# Reshaping a minibinder against the ribonuclease P protein

An isoleucine on a β-strand offers a hydrophobic foothold amid the arginines and lysines of this site on the ribonuclease P protein component from Hyphomicrobiales.

Target sequence: MRRLKKRAQFLRAARGTRVARRGFVLQAVAVADPAPGVGYTVTKKVGNAPQRNRIKRRLREAVRACAGGFSGNHDYVLIGRRESLEQPFEALTGDLAKALGRIHGQPGGQGKQPARQRQAALRRSGDDV

Starting 64-residue minibinder: QYYFFENSSPEERRRYRRRGRAAVRAGVRSGIIRNVDDLMELAWALLQIEPPLGAFLYFKYMDQ

Co-folded model of the target and the binder:
């Protein structure tokens, strides 16, 4: 995967799709480059420099663990949140996998749509039982 | 719009810097900006409607 370093790349992703999770916000935008690109950032207000660097390091490790979920022709930016310092690593990677699935509309839907599943669950769990 | 930083004058950048600081200060004072998430939402909203101001806030408060 390419690492994003230019301000224009971060700005383009910031105008794209966003999915928020406990430890990060995942941004995605379509690009011409066939290789996936990933950038990392945090707000300066979430902590001191060592804490900000630790957040970015944990996100890089999570991206590495979820590499198969990143698509070509896309740039991604992860915005670190303070909770990623304390979040168990498996929760961080699980959240990232789910966020990627949401962005790409993975047929995690394996034959199911979330809206239809919610409606079916509501009818089944109604008081009529 | 991606070329703004390469094409703006020093005077334009100073103006956007001043406006960006004022907008954040006003948002904090009014209670609209209470935390980091509110600050990010402001930067994202401005990127849609006034990209140079949004970009200033993004890079002023973000660490790559």
């Amino acid at each position: 995967m390419r690492r994003l370093k230019k301000r224009a790349q971060f700005l383009r992703a910031a105008r794209g799709t966003r999915v928020a999770r406990r430890g990060f916000v995942l941004q995605a935008v379509a690009v011409a480059d066939p290789a996936p690109g990933v950038g990392y950032t945090v707000t300066k207000k979430v902590g001191n420099a060592p804490q900000r660097n630790r957040i970015k390091r944990r996100l890089r490790e999570a991206v590495r663990a979820c590499a198969g979920g990143f698509s070509g022709n896309h740039d991604y930016v992860l915005i670190g949140r303070r909770e990623s310092l304390e979040q168990p690593f498996e929760a961080l990677t699980g959240d990232l996998a789910k966020a990627l699935g949401r962005i790409h509309g993975q047929p995690g839907g394996q034959g199911k749509q979330p809206a239809r599943q919610r409606q079916a669950a509501l009818r089944r769990s109604g008081d009529d039982v | 719009q991606y070329y703004f930083f390469e094409n703006s004058s020093p005077e334009e950048r100073r103006r956007y810097r001043r406006r960006g600081r004022a907008a954040v200060r006003a948002g904090v004072r009014s209670g609209i900006i209470r935390n980091v998430d509110d600050l990010m939402e402001l930067a994202w909203a401005l990127l849609q409607i006034e990209p140079p101001l949004g970009a200033f806030l993004y890079f002023k408060y973000m660490d790559q």

All structures and changes in binding described here came from computation, not experiment.

That isoleucine, Ile79, initially met binder Met40 and Trp44 on helix 2 and Met62 in the C-terminal tail, while binder helix 3 lay against target Leu11. Each step applied swaps to the parent sequence, meaning the best design up to that point.

## 1. F5Q and E41D

Binder Phe5, in the N-terminal loop, grazed target Arg7 and Leu11, while Glu41 on helix 2 formed a salt bridge with target Arg18. The variant ranked worse and was dropped. It could not be placed reliably, but the shorter aspartate may have reached Arg18 less easily.

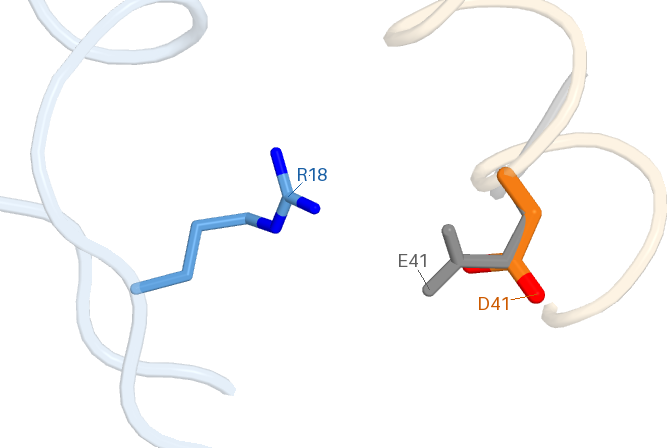
E41D overlaid on the earlier pose, with the old side chain gray, the new one orange and target Arg18 blue. Throughout, dashed lines are the polar contacts of just the one model drawn; the text goes by what most predictions agree on, which may be fewer bonds.

## 2. W44Y, F59Y and M62F

Binder Trp44 rested on target Arg18, Val25 and Ile79; Phe59, on helix 3, met Arg7, Phe10 and Leu11; and Met62 touched Val42, Thr43 and Ile79. Replacing all three was predicted to impair binding severely. No dependable pose emerged, although disturbing both hydrophobic patches at once was a plausible cause.

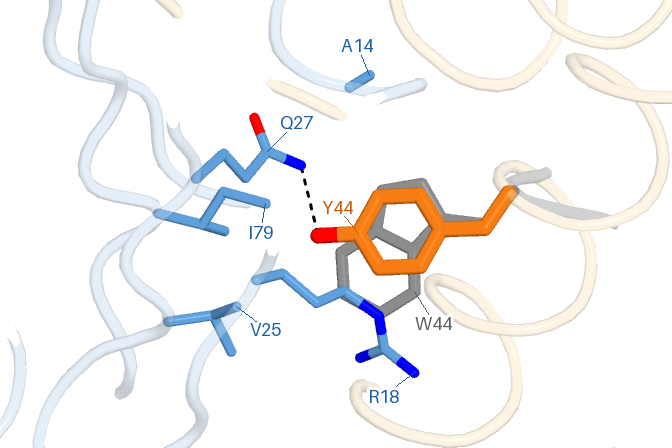
W44Y beside target Ala14, Arg18, Val25, Gln27 and Ile79.

## 3. F5V and D63P

This step changed the binder's peripheral Phe5 and its tail residue Asp63, which hydrogen-bonded with target Thr41 and Val42 and formed salt bridges with Arg52 and Lys56. The pair was computed to be highly unfavorable, and the pose was uncertain. Proline lacks both a charge and a backbone NH, so it probably could not sustain that network.

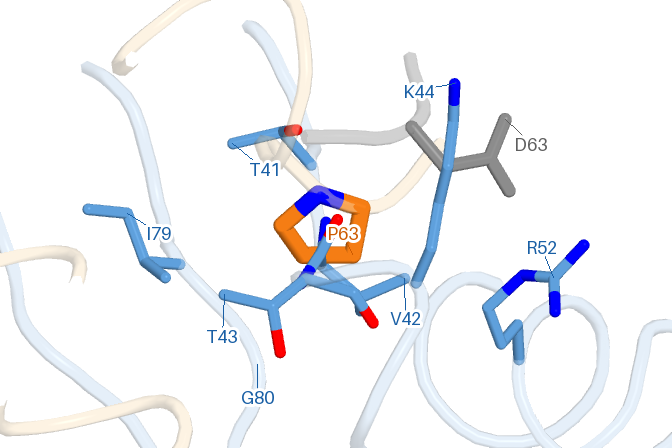
D63P overlaid on the earlier pose, near target Thr41, Val42 and Arg52.

## 4. M62F and Q64E

In the binder's tail, Met62 lay against target Val42, Thr43 and Ile79, while Gln64 touched Phe10 and made a backbone hydrogen bond with Lys56. The variant was expected to be a weaker binder. Without a trustworthy pose, neither swap could be singled out.

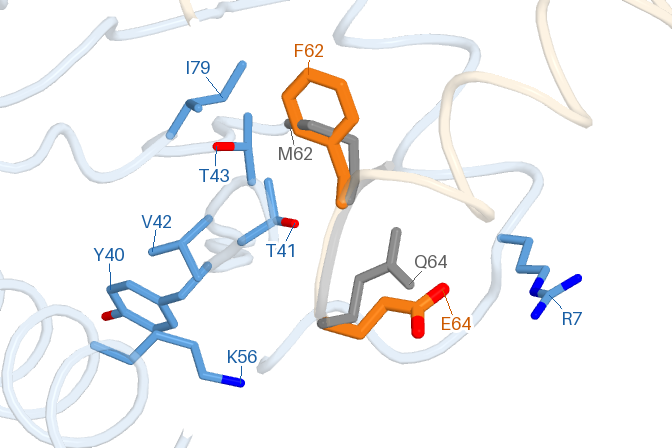
M62F and Q64E near target Val42, Thr43, Lys56 and Ile79.

## 5. D37E and L47K

On binder helix 2, Asp37 paired with target Arg81 and Leu47 contacted target Leu11. These swaps were predicted to be very damaging. The new contacts could not be established, but lysine would plausibly suit neither a hydrophobic partner nor its positively charged surroundings.

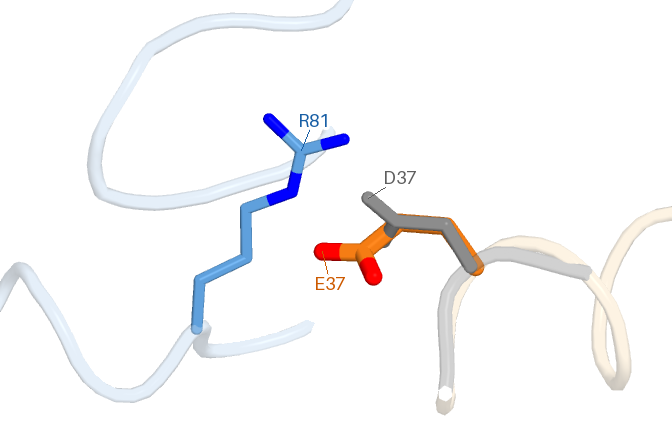
D37E overlaid on the earlier pose, beside target Arg81.

## 6. Q48P and K60Y

Gln48 on binder helix 2 brushed target Arg15, and Lys60 on helix 3 made a backbone hydrogen bond with target Lys44. The result ranked worse, leaving the starting design as the parent sequence. Its placement was unresolved, though proline may have distorted helix 2.

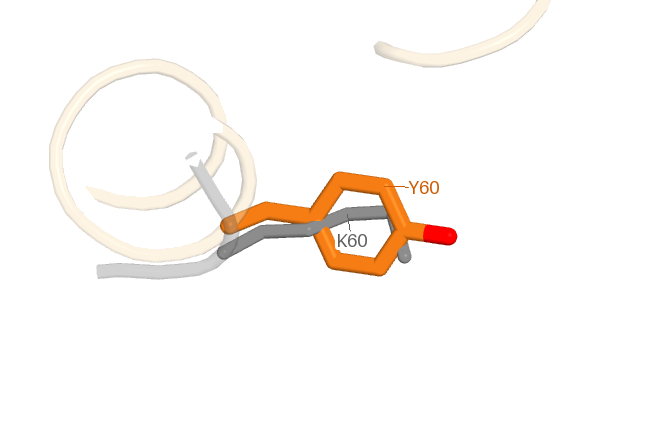
K60Y, with no target residue near enough to be drawn.

## 7. A55E

Ala55 on binder helix 3 sat against target Leu11. This single swap was predicted to improve binding and was carried forward. Glu55 kept the Leu11 contact. Elsewhere, binder Tyr3 gained contacts with target Arg7 and Leu11, Trp44 gained a hydrogen bond to target Gln27, and Tyr2 left target Arg12. Glutamate probably complemented the site's overall positive charge, although it formed no salt bridge.

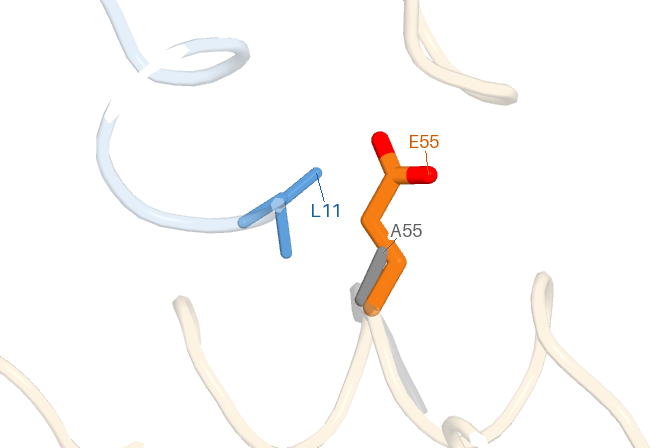
A55E beside target Leu11.

## 8. W44Y and Y58F

Binder Trp44 now combined its packing with the bond to target Gln27, while Tyr58 on helix 3 touched target Ala14. The double swap ranked far worse and was discarded. With no reliable model of the complex, the loss could not be traced to either ring.

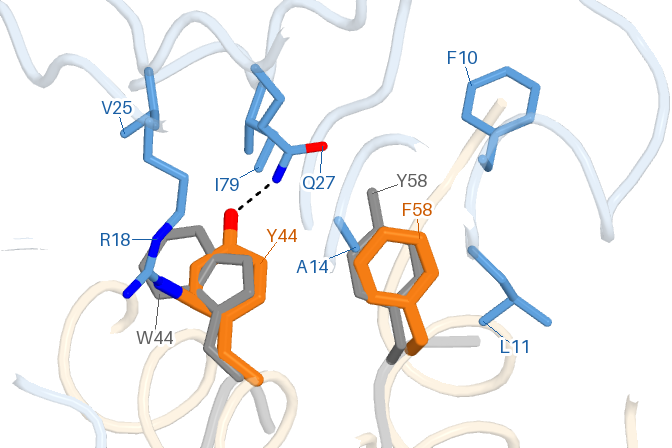
W44Y and Y58F among target Phe10, Leu11, Ala14, Arg18, Gln27 and Ile79.

## 9. Y3L, I32R and Q48K

Binder Tyr3, in the N-terminal loop, lay on target Arg7, Ala8 and Leu11. Ile32, in another binder loop, had no lasting contact, and Gln48 only skimmed target Arg15. Together the swaps were computed to be favorable, and all entered the parent sequence. Leu3 kept the same partners, Arg32 and Lys48 had no steady ones, and binder Asp63 lost a contact with target Lys44. These contacts did not explain the gain.

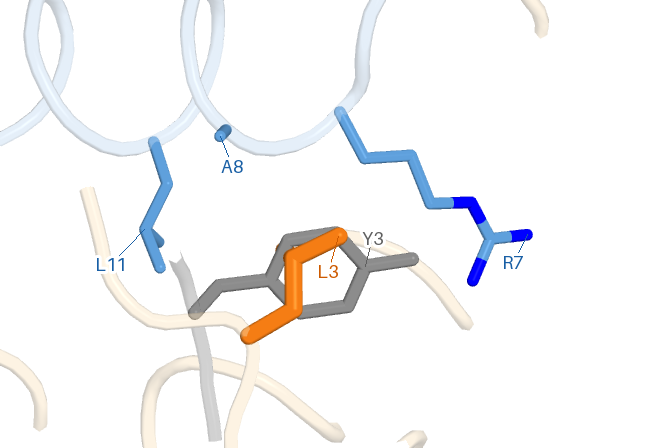
Y3L against target Arg7, Ala8 and Leu11.

## 10. L3Y and W44Y

Binder Leu3 touched target Arg7, Ala8 and Leu11, while Trp44 spanned Ala14, Arg18, Val25 and Ile79 and bonded to Gln27. The variant was expected to be a much weaker binder and was set aside. Tyr3 missed Arg7, and Tyr44 retained only Arg18 and the Gln27 bond. Reduced hydrophobic packing in this combination was a likely cause.

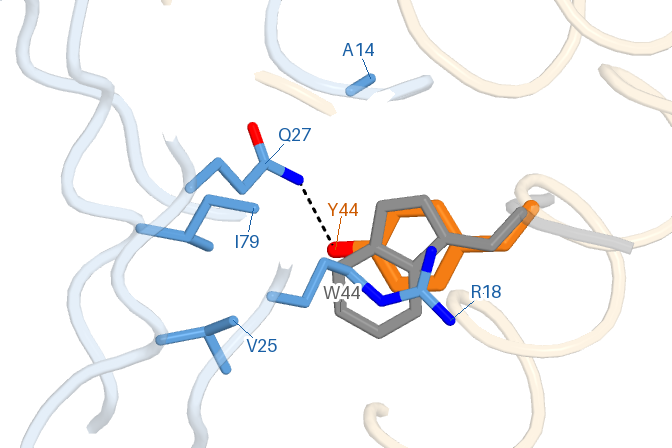
W44Y facing target Ala14, Arg18, Val25, Gln27 and Ile79.

## 11. Y2E and V36A

Binder Tyr2, near the N-terminus, had no stable partner by now, whereas Val36 on helix 2 contacted target Thr43 and Lys45. The pair was predicted to be advantageous and was kept. Glu2 touched target Ala8 and formed a salt bridge with Arg12, while Ala36 retained only Thr43. Binder Glu6 also paired with target Arg7 and Met40 regained Ile79, although Glu41, Tyr58 and Phe59 lost target Arg18, Ala14 and Phe10, respectively. Charge pairing along the target helix may have outweighed these losses.

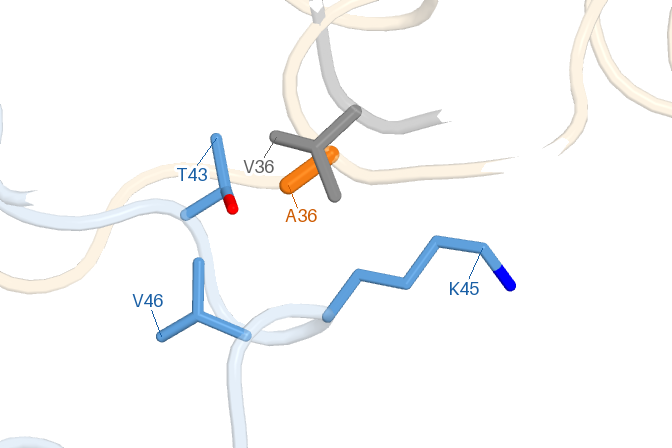
V36A beside target Thr43, Lys45 and Val46.

## 12. M40I and F59M

Binder Met40 lay on target Thr43 and Ile79, and Phe59 on Arg7 and Leu11. The swaps were predicted to be tolerated, with no clear gain, so the parent sequence stood. Both new residues kept the same partners while contacts shifted around the binder's N-terminus, suggesting that these positions accepted other nonpolar shapes.

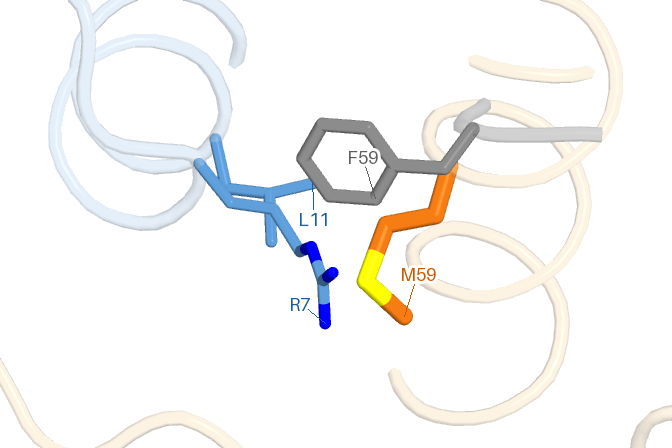
F59M against target Arg7 and Leu11.

## 13. W44Y and F59Y

Binder Trp44 engaged target Arg18, Val25, Gln27 and Ile79, and Phe59 still met Arg7 and Leu11. Introducing both tyrosines was computed to be strongly unfavorable, and neither was kept. Tyr44 touched Ala14, Gln27 and Ile79 without the hydrogen bond, Tyr59 lost Leu11, and binder Glu2 lost its salt bridge. A hydroxyl at position 59 may have been poorly suited to the Leu11 patch.

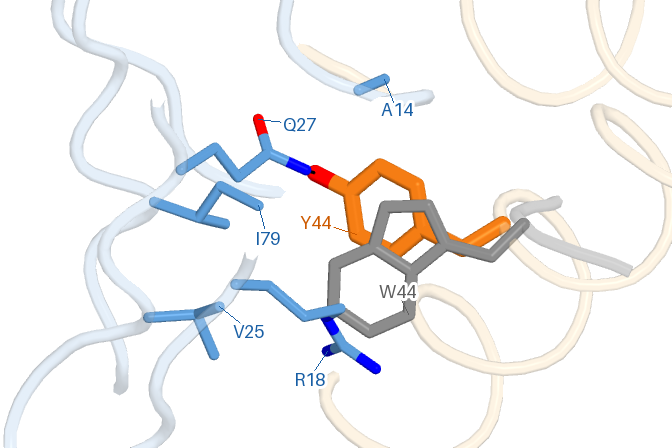
W44Y near target Ala14, Arg18, Val25, Gln27 and Ile79.

## 14. W44Y and M62F

Here binder Trp44, with the same partners, was changed alongside Met62, which contacted target Val42, Thr43 and Ile79. The variant ranked about the same and was not adopted. Tyr44 reached target Ala14, Arg18 and Ile79 and kept the Gln27 bond, while Phe62 lost Ile79. Tyrosine could therefore fit at position 44, suggesting that its earlier showings depended on the accompanying swaps or the parent sequence.

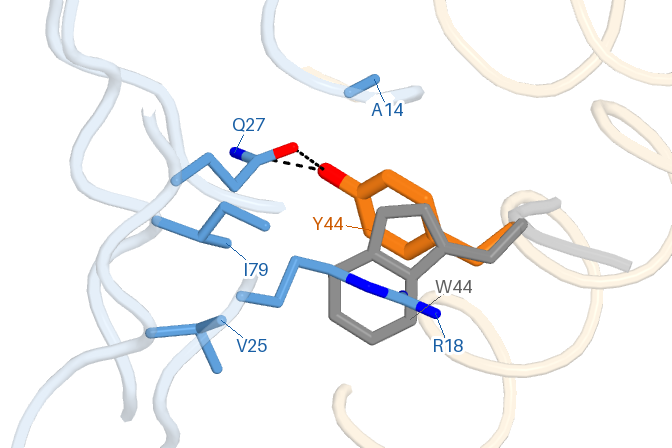
W44Y with target Ala14, Arg18, Val25, Gln27 and Ile79.

## 15. F4P and W44F

Phe4, in the binder's N-terminal loop, made no persistent contact, while Trp44 covered target Arg18, Val25 and Ile79 and bonded to Gln27. This pair was predicted to improve binding and joined the parent sequence. Phe44 lay against Ala14, Arg18 and Ile79 with no hydrogen bond. Binder Met40 moved from target Thr43 to Val25, Ala36 reached Val46, and Glu41 recovered its salt bridge with Arg18. The smaller nonpolar ring may have let helix 2 settle, though proline could also have helped by stiffening the loop.

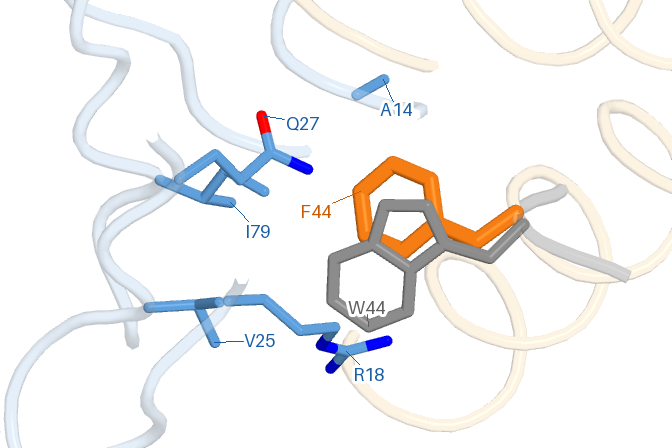
W44F among target Ala14, Arg18, Val25, Gln27 and Ile79.

## 16. E12A and G27L

Neither Glu12 nor Gly27, both on binder helix 1, consistently touched the target. The variant ranked worse and was dropped. The new residues also lacked steady contacts, yet binder Leu3 lost target Arg7 and Ala8, and Met62 lost Ile79. Altered packing within the binder may have spread to the interface.

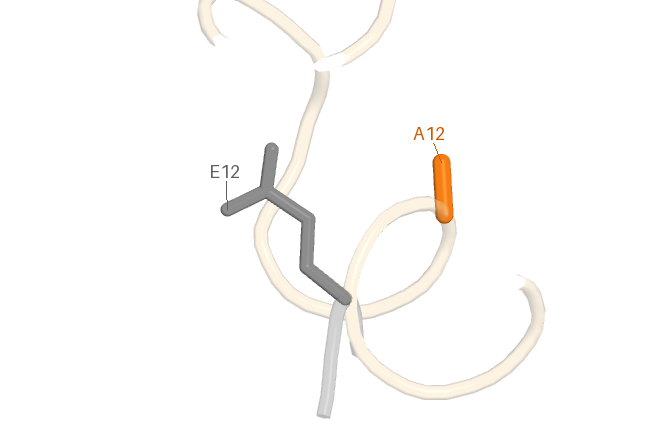
E12A, with the old binder overlaid on the new pose and no target residue close enough to show.

## The final design

The best design came from step 15 and ranked far better than the start, with a confidently predicted interface. It carried Y2E, Y3L, F4P, I32R, V36A, W44F, Q48K and A55E.

Final sequence: QELPFENSSPEERRRYRRRGRAAVRAGVRSGRIRNADDLMELAFALLKIEPPLGEFLYFKYMDQ

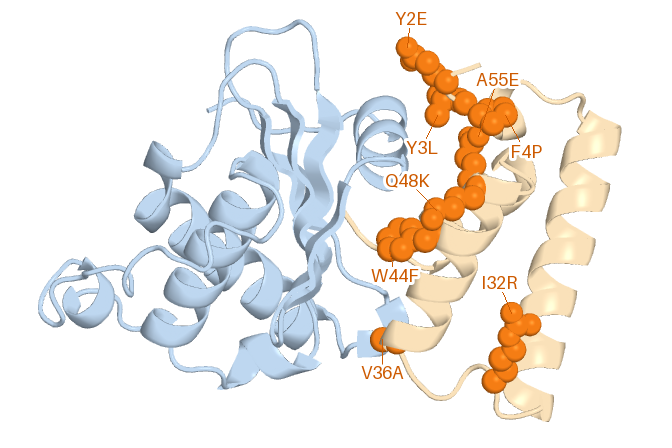
The final complex, with the target pale blue, the binder pale orange and side chains that differ from the start as orange spheres.

## What this target wanted from a binder

The predictions favored two hydrophobic contact areas bordered by acidic residues. Binder positions 40, 44 and 62 covered target Ile79, best with phenylalanine at 44 between two methionines. Binder Leu47, Tyr58 and Phe59 covered target Leu11, with Leu3 nearby on Arg7 and Ala8. Isoleucine at 40 and methionine at 59 were tolerated together.

Around these areas, binder Asp37 paired with target Arg81, Glu41 with Arg18, and Asp63 with Arg52 and Lys56, while backbone hydrogen bonds from binder residues 60, 61 and 63 held target Thr41, Val42 and Lys44. Glutamate at binder position 55 was favored on its own, and at position 2 together with Ala36.

The predictions disfavored variants with proline at binder position 48 or 63, lysine at 47 or tyrosine at 59, and usually those with tyrosine at 44. None of these swaps was tested alone, so each remained a reason for caution rather than an established cause.